# Nanobody substitutions against a transglutaminase-like protein

The target is a transglutaminase-like domain-containing protein from Enterobacterales: MKNLINDVATEARALLNGILADCDTDDTTGTCLFASLLLARLAHSKGLLAVIRGGDGKADGGLFTIHGGYGHYWCEISINDELHIVDISADQFGFEGVIVKSINEAEGWPRYIPGNQDVVNAGVEELFNHGY

The starting binder is a 122-residue nanobody (VHH): EVQLLESGGGEVQPGGSLRLSCAASGFDVEWYTMSWYRQAPGKQREWVSTINLFGIIFYAESVKGRFTISRDNAKNTLYLQMSSLRAEDTAVYYCAKVPLLFFRDESKVSSWGQGTLVTVKP

The two are predicted to dock like this:
């Protein structure tokens, strides 16, 4: 079961790398949200439940390090009610390019604190409308 | 090597219908934003329709209600069903691969097809 989540995360990162390589641009705006959406879509295609989480790195959740908080998006992926934090874009903060953490074993850095889900869902909706 | 090969263009009477196809190779259309553009003689290329990698569909106002974009992932093919055709729809139609969600910005297109001519007779 954990191997399936690791496989999905690795496959999603490979897809992301291929898409970014096609885009010869320094425009990485929204990359972590796009990466999380791509991961969630791939997870759903494999029968896994995925929820997009995020926060602003201040008072409303985010990704936290010893140097402070950062605005970020990631997935929570579950199988048989076992939740995992999955992040395929943490390398922008100096971590591994693929992170899979059980929610029950989320000690250490980075730390993921979910922000207001309505705000996250609005951000997802805005990204779908981006590029008009 | 990425290739996009449009087909299905031709001559049609006003009010008629055509179905354009874009056969893709070198990538899976399922995982990319795909668009149709068109260029009438003497005019700039303009965006027509998009289906993004999440299946969300957009149309230019001038074709909304008359054109339908779709894709067949098993055949790796993008389609544009055109109906109620008008003289102003006369153009070369291009299939476009867009690597991200930037689908109205021609400069973000990573690959273009060769185009297929649609002529709506007066």
């Amino acid at each position: 079961m954990k191997n399936l989540i690791n496989d999905v995360a690795t496959e999603a990162r490979a897809l992301l790398n291929g898409i970014l390589a096609d885009c010869d641009t320094d425009d990485t705006t929204g990359t972590c949200l796009f990466a999380s959406l791509l991961l969630a879509r791939l997870a759903h295609s494999k029968g896994l439940l995925a929820v997009i989480r995020g926060g602003d790195g201040k008072a409303d959740g985010g990704l936290f390090t010893i140097h402070g908080g950062y605005g970020h998006y990631w997935c929570e992926i579950s199988i048989n009610d076992e939740l995992h934090i999955v992040d395929i874009s943490a390398d922008q903060f100096g971590f591994e390019g693929v992170i899979v953490k059980s929610i029950n074993e989320a000690e250490g850095w980075p730390r993921y604190i979910p922000g207001n889900q309505d705000v996250v869902n609005a951000g997802v909706e805005e990204l779908f409308n981006h590029g008009y | 090597e990425v290739q996009l090969l449009e087909s299905g263009g031709g001559e049609v009477q006003p009010g008629g219908s055509l179905r354009l196809s874009c056969a893709a190779s070198g990538f899976d259309v399922e995982w990319y934003t795909m668009s149709w553009y068109r260029q009438a003689p003497g005019k700039q290329r303009e965006w027509v329709s998009t289906i993004n990698l999440f299946g969300i569909i957009f149309y230019a106002e001038s074709v909304k209600g008359r054109f339908t974009i779709s894709r067949d992932n098993a055949k790796n093919t993008l389609y544009l069903q055109m109906s109620s055709l008008r003289a102003e729809d006369t153009a070369v139609y291009y299939c476009a691969k867009v690597p991200l969600l930037f689908f109205r910005d021609e400069s973000k297109v990573s690959s273009w097809g060769q185009g297929t001519l649609v002529t709506v007779k007066p």

The site is mostly helical. It combines hydrophobic target residues (L15, I19, F34, L37, L38, L42, L127 and F128) with acidic D22, basic R41 and a terminal loop carrying G131 and Y132. The nanobody reaches it with its three binding loops, CDR1, CDR2 and CDR3. Numbering runs sequentially along each chain, with no antibody scheme.

All structures and effects here are computed predictions, and no binding has been measured. Each mutant of the binder is compared with its parent, the best design so far.

## 1. P99→A

What happens when P99 in CDR3 becomes alanine?

Result: P99→A leaves computed binding about the same. Proline rests against target D22 and C23, which alanine only grazes, and binder Y32 loses its hydrogen bond to target D22. These contacts appear dispensable here, but the parent stays.

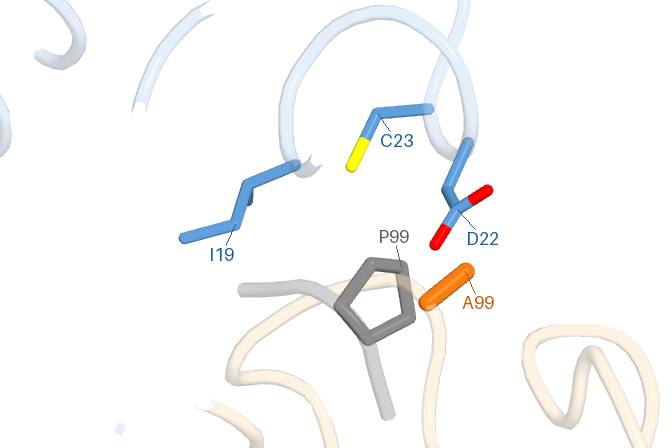
P99→A beside target I19, D22 and C23, with the old side chain gray, the new one orange and target residues blue. Each close-up shows one of several predicted models, with close polar atoms joined by dashes; a bond that most other predictions lack is treated as absent in the text.

## 2. W31→D

How does aspartate compare with W31 in CDR1?

Result: W31→D is predicted to weaken binding and is dropped. Tryptophan lies against target L15, L38, R41 and L42, whereas the mutant cannot be placed reliably. Aspartate could in principle pair with target R41, but a small charged group probably suits the surrounding leucines poorly.

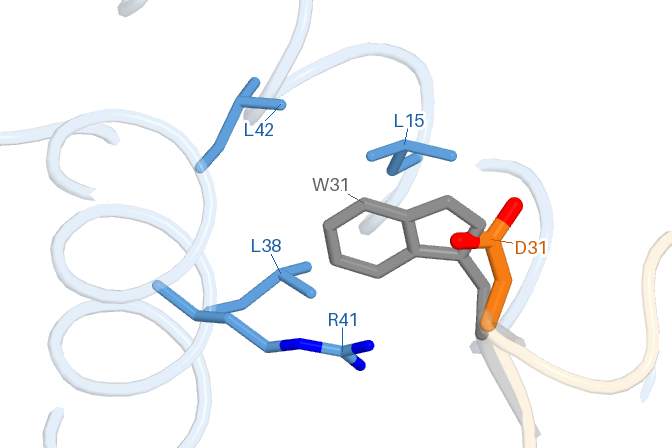
W31→D, overlaid on the parent's pose, with target L15, L38, R41 and L42.

## 3. W31→Y

What if W31 becomes tyrosine?

Result: W31→Y is disfavored by the calculation. The tryptophan's fit against the target leucines and R41 gives way to an uncertain binding mode. Aromatic character alone seems insufficient, perhaps because a single ring covers less surface. The binder keeps W31.

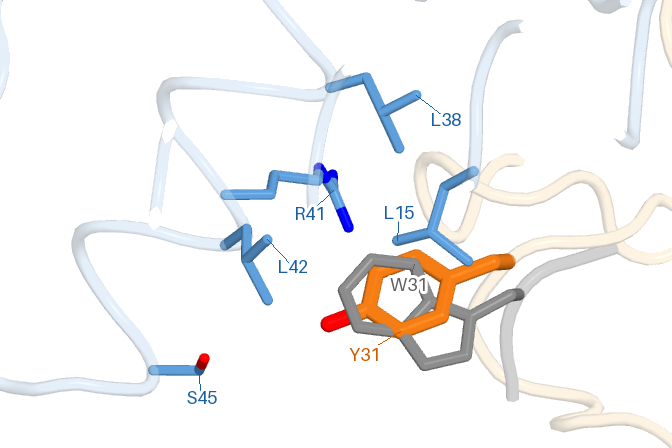
W31→Y among target L15, L38, R41, L42 and S45.

## 4. F54→Y

What does tyrosine do in place of F54 in CDR2?

Result: F54→Y is expected to reduce affinity, so the parent stands. Phenylalanine contacts target L37, R41 and F128, while the mutant has no dependable placement. The added hydroxyl may be costly to bury in these largely nonpolar surroundings.

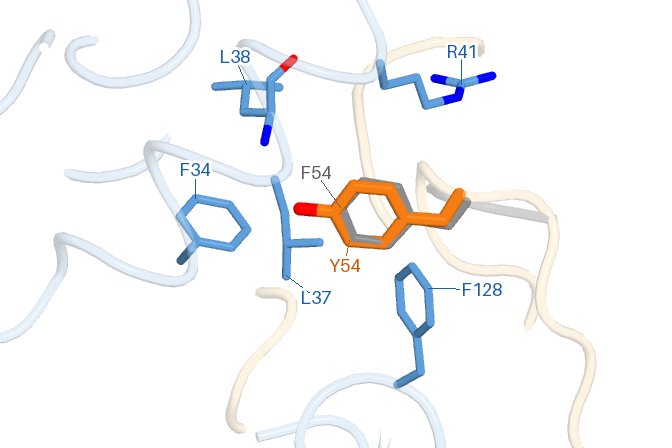
F54→Y with target F34, L37, L38, R41 and F128.

## 5. F54→L

How does leucine fare at the same position?

Result: With F54→L, computed binding goes down, and the mutant is set aside. Its position on the target is unresolved. In this parent, the smaller side chain may not reproduce the ring's fit against target L37, R41 and F128.

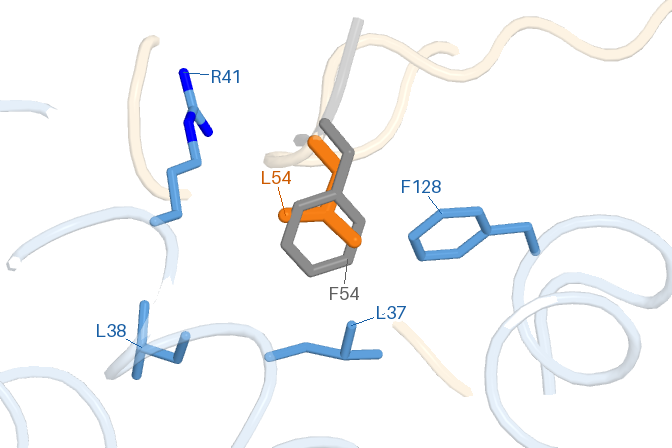
F54→L near target L37, L38, R41 and F128.

## 6. W31→M

What follows from replacing W31 with methionine?

Result: W31→M is predicted to weaken binding and is not kept. No well-defined complex emerges. Methionine is hydrophobic but slim and flexible, so the patch formed by target L15, L38, R41 and L42 seems to prefer tryptophan's broad, rigid face.

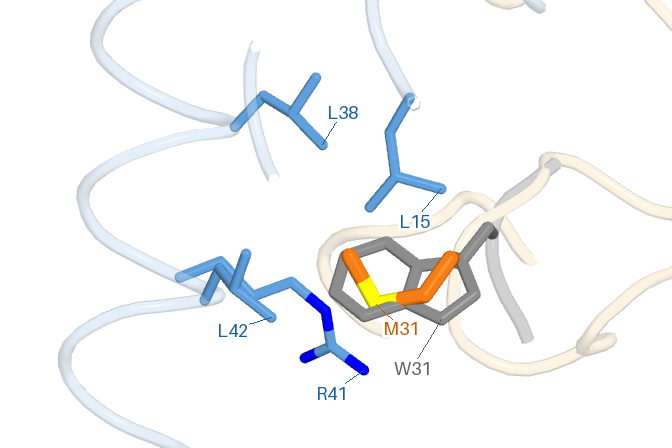
W31→M beside target L15, L38, R41 and L42.

## 7. F58→K, L101→F and F102→L

What is the joint effect of F58→K in CDR2 with L101→F and F102→L in CDR3?

Result: Predicted affinity is essentially unchanged, and the parent remains. Binder F58 only brushes target F128 and N129, while lysine hydrogen-bonds to the N129 backbone. Position 101 trades target F34 and L127 for Y132, and neither residue at 102 holds a consistent contact. Binder Y32 loses its hydrogen bond to target D22. Gains and losses may cancel, but the individual effects cannot be separated.

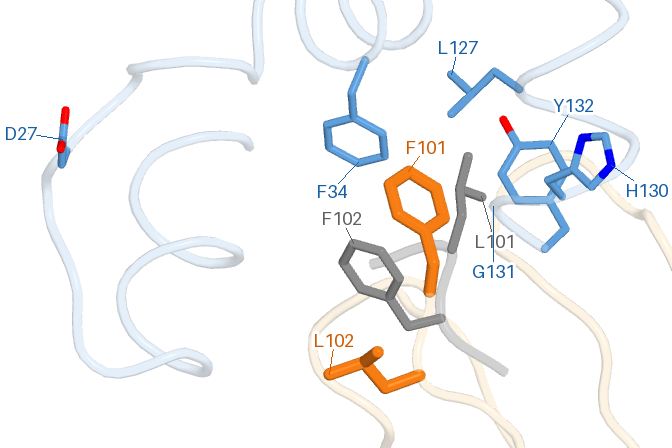
L101→F and F102→L with target D27, F34, L127, H130, G131 and Y132.

## 8. F102→S

What happens when F102 alone becomes serine?

Result: F102→S is expected to enhance affinity greatly, and this mutant becomes the parent. Phenylalanine has no stable partner on the target, and serine only skims target G131, so direct contacts do not explain the gain. A small polar residue may let CDR3 settle more easily than a bulky hydrophobic one.

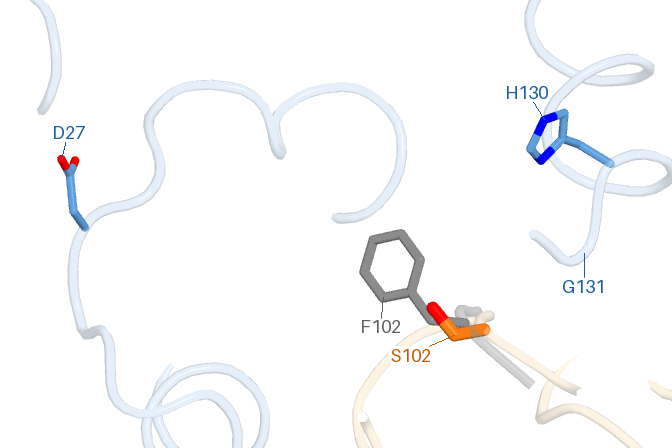
F102→S near target D27, H130 and G131.

## 9. F54→R

How does arginine compare with F54?

Result: F54→R is disfavored by the calculation and is discarded. In this parent, phenylalanine contacts target F34, L37, R41 and F128. Arginine retains F128 and reaches target Y132, hydrogen-bonding to its backbone. The binder shifts: its K108 gains a salt bridge to target D24, but its E30 loses both salt bridge and hydrogen bond to target R41, and its I56 leaves target F128. Repulsion between the new arginine and target R41 may drive the move.

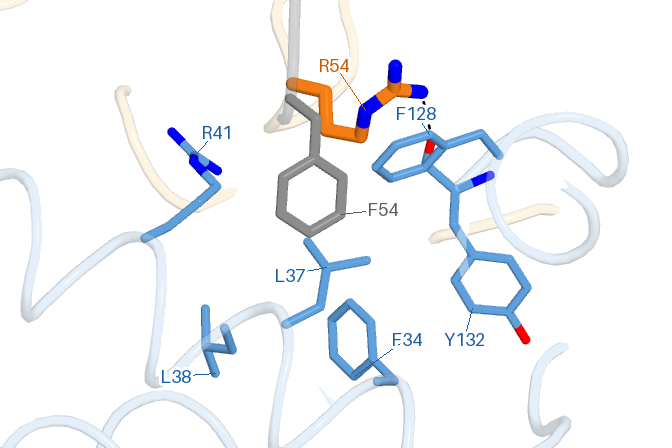
F54→R with target F34, L37, L38, R41, F128 and Y132.

## 10. W31→Y, F58→H and L101→F

What do W31→Y, F58→H and L101→F, one in each CDR, do together?

Result: Computed binding goes down sharply, and the set is rejected. In the parent, W31 covers the target's leucine patch, F58 lightly meets target F128 and N129, and L101 contacts target F34 and L127. The mutant's arrangement is too uncertain to assign contacts. W31→Y is a plausible contributor, given mutant 3, but the other substitutions cannot be judged from this combination.

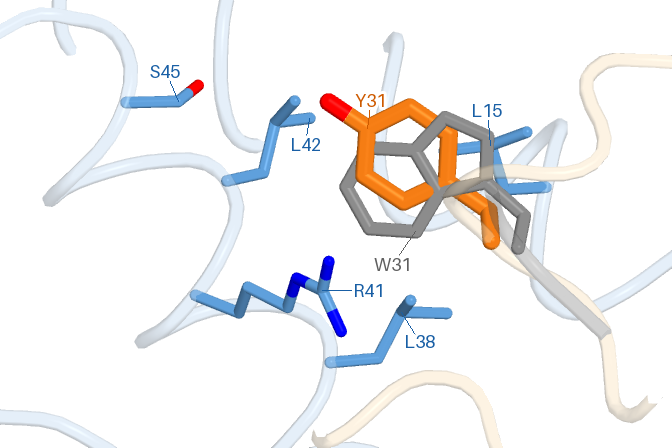
W31→Y beside target L15, L38, R41, L42 and S45.

## 11. S102→R

What if S102 in CDR3 becomes arginine?

Result: S102→R is expected to reduce affinity, so serine stays. Where serine hardly reaches target G131, arginine forms a salt bridge with target D27 and both presses against and hydrogen-bonds to target H130. These added contacts do not account for the decline. Ordering and desolvating a long charged side chain may cost more than they return.

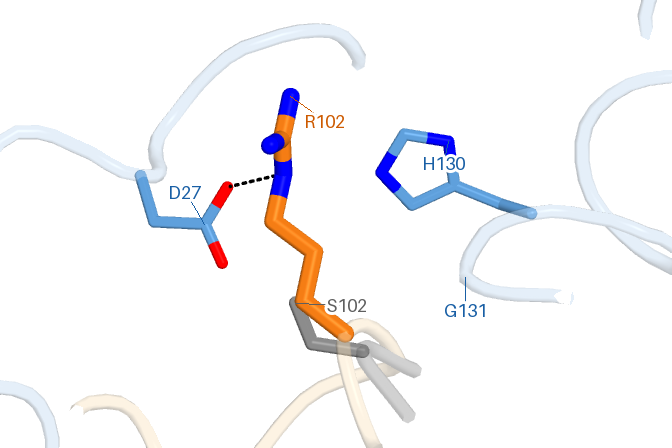
S102→R with target D27, H130 and G131.

## 12. W31→Y, P99→A and L100→F

How does W31→Y fare alongside P99→A and L100→F in CDR3?

Result: The combination is strongly disfavored by the calculation and goes no further. The parent sets W31 on the target leucines, P99 on target D22 and C23, and L100 on target C23 and F34. The mutant finds no convincing fit. On the starting design, W31→Y alone is unfavorable and P99→A neutral, while L100→F has no separate test.

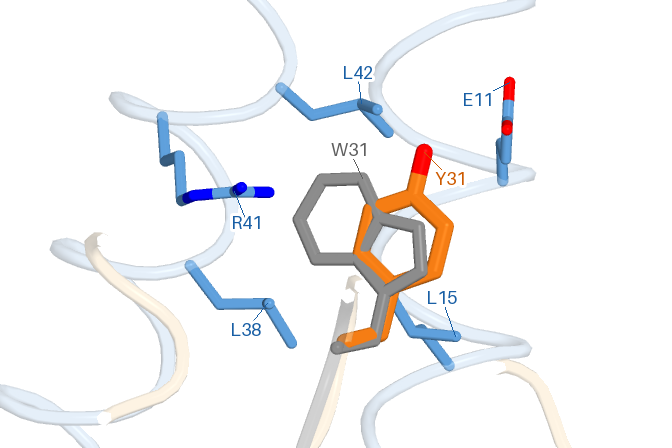
W31→Y among target E11, L15, L38, R41 and L42.

## 13. E30→R

What does reversing the charge of E30 in CDR1 do?

Result: E30→R is predicted to weaken binding severely, and glutamate is retained. E30 engages target R41 through a salt bridge and a backbone hydrogen bond, whereas the mutant cannot be positioned with any certainty. The likely cause is that an attractive charge pair becomes a repulsive one.

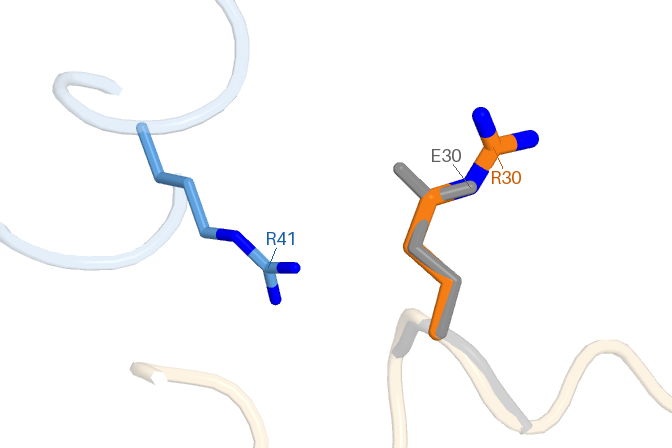
E30→R beside target R41.

## 14. F58→H

What is the effect of histidine alone at F58 in CDR2?

Result: F58→H is favored by the calculation and is carried forward. Phenylalanine makes only glancing contact with target F128 and N129, while histidine hydrogen-bonds to the F128 backbone and sits against N129. Binder S102 also gains a hydrogen bond to the backbone of target Y132, and binder F103 meets target N129. A polar ring seems to suit the accessible backbone at this end of the target.

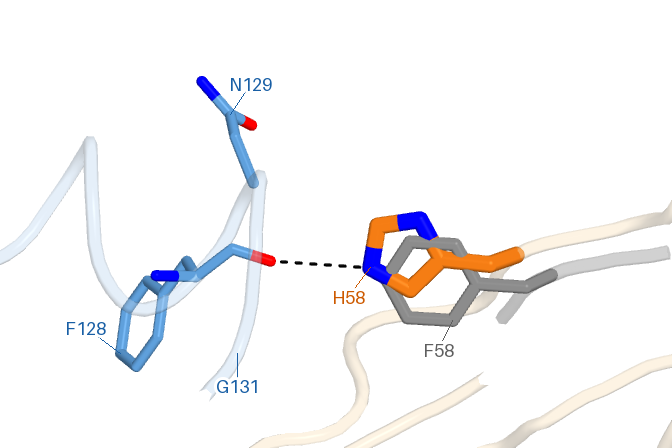
F58→H with target F128, N129 and G131.

## 15. L100→W

What happens when L100 in CDR3 becomes tryptophan?

Result: L100→W is expected to reduce affinity greatly, so leucine stays. It nestles against target C23, F34 and Y132, whereas the mutant yields no trustworthy complex. The space is probably too tight for a double ring.

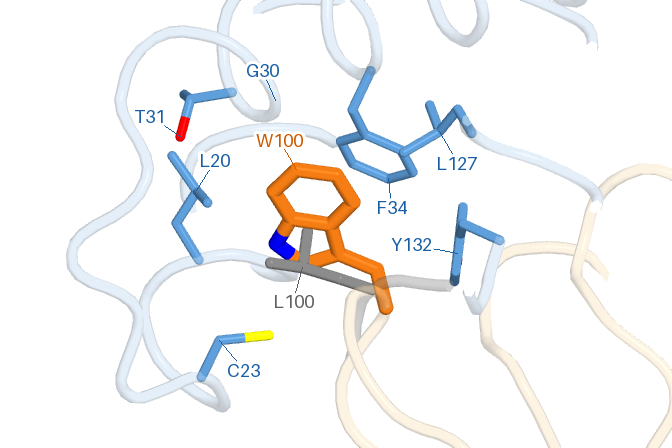
L100→W among target L20, C23, G30, T31, F34, L127 and Y132.

## 16. L53→P, F54→L and S110→N

What comes of combining L53→P and F54→L in CDR2 with S110→N in CDR3?

Result: Computed binding goes up, and all three substitutions enter the parent. P53 preserves leucine's contact with target F34 and its backbone hydrogen bond to target R41. L54 retains target F34, L37 and F128 but gives up L38 and R41. S110 hydrogen-bonds to target D22, while N110 bonds to that residue's backbone and rests against it.

Elsewhere, binder Y32 gains target G18, binder I56 gains target L127, and binder N52 hydrogen-bonds to the backbone of target Y132. Binder H58 loses its bond to target F128, and binder L100 and L101 leave target C23 and F34, respectively. Since F54→L alone is disfavored in mutant 5, its effect appears to depend on context, though this mutant credits no single substitution.

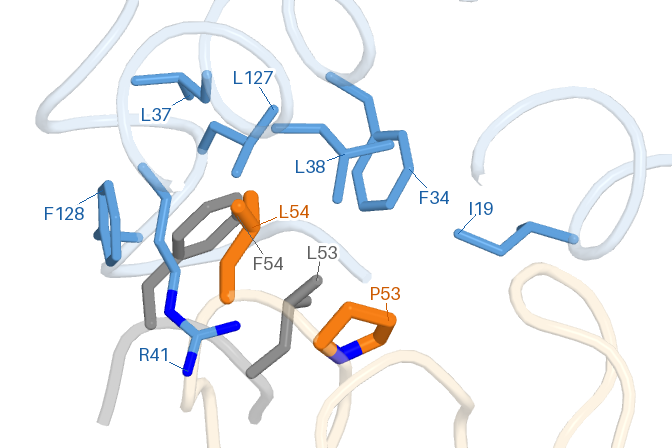
L53→P and F54→L with target I19, F34, L37, L38, R41, L127 and F128.

## 17. P53→L

What if P53 returns to leucine in this parent?

Result: P53→L is predicted to weaken binding markedly, and proline is kept. Both residues contact target F34 and make the backbone hydrogen bond to target R41. The differences lie nearby: binder E30, Y32 and L54 lose their packing against target R41, G18 and F34, respectively, although binder I56 gains target Y132. Proline may act by holding CDR2 in a shape that seats its neighbors.

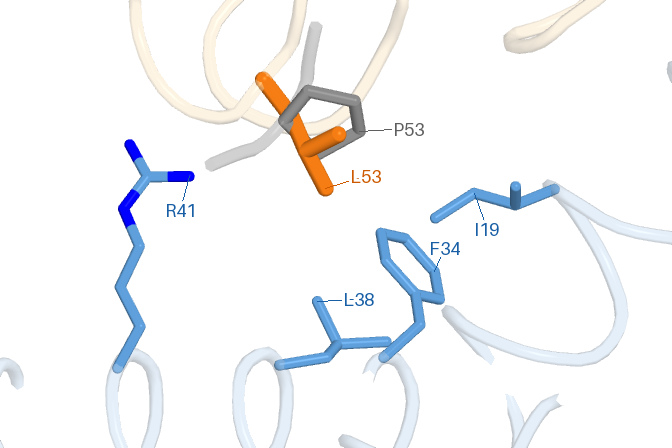
P53→L near target I19, F34, L38 and R41.

## 18. L54→F

What if L54 returns to phenylalanine?

Result: With L54→F, computed binding goes down steeply, so leucine remains. It fits against target F34, L37 and F128, while the mutant's binding mode is undefined. The preference of mutant 5 is thus reversed, possibly because a loop containing P53 leaves less room for the ring.

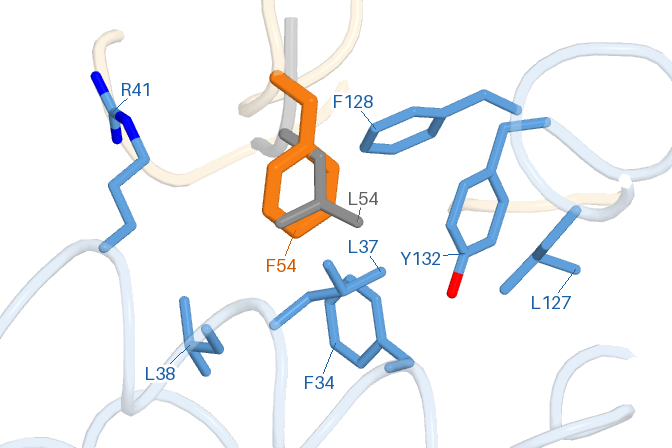
L54→F with target F34, L37, L38, R41, L127, F128 and Y132.

## What this target wants from a binder

The best design overall is mutant 16, which carries L53→P, F54→L, F58→H, F102→S and S110→N. Its interface is modelled with confidence, and its predicted binding is far stronger than that of the starting design.

Its sequence is: EVQLLESGGGEVQPGGSLRLSCAASGFDVEWYTMSWYRQAPGKQREWVSTINPLGIIHYAESVKGRFTISRDNAKNTLYLQMSSLRAEDTAVYYCAKVPLLSFRDESKVNSWGQGTLVTVKP

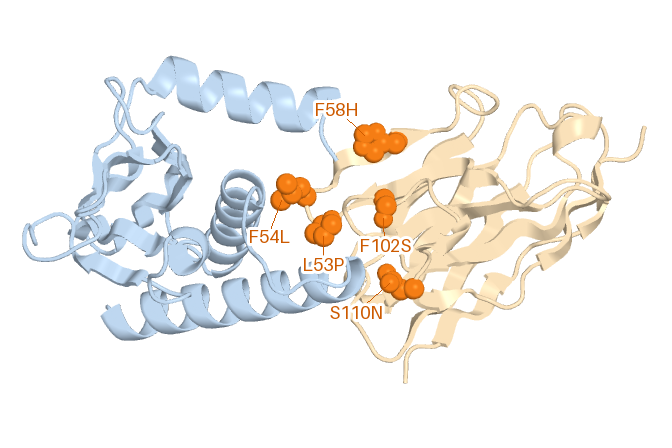
The final complex, with the target pale blue, the binder pale orange and side chains that differ from the start as orange spheres.

In CDR1, the predictions favor an acidic residue at 30 facing target R41 and tryptophan at 31 across target L15, L38 and L42. In CDR2, they favor proline at 53 together with leucine at 54, which meets target F34, L37 and F128. Position 54 appears to need a nonpolar side chain sized to suit its loop, while 58 does well with histidine, which in the final design hydrogen-bonds to the backbone of target G131.

In CDR3, they favor a medium-sized hydrophobic residue at 100, against target I19, F34 and Y132, and a small polar one at 102. Binder L101 and F103 also cover target Y132, and binder K97 and N110 engage target D22, although none of these is tested alone.

The predictions argue against positive charge at binder positions 30 and 54, smaller replacements for W31, tryptophan at 100, and phenylalanine or arginine at 102. They also suggest choosing 53 and 54 as a pair, since undoing either half of the proline and leucine combination is strongly disfavored.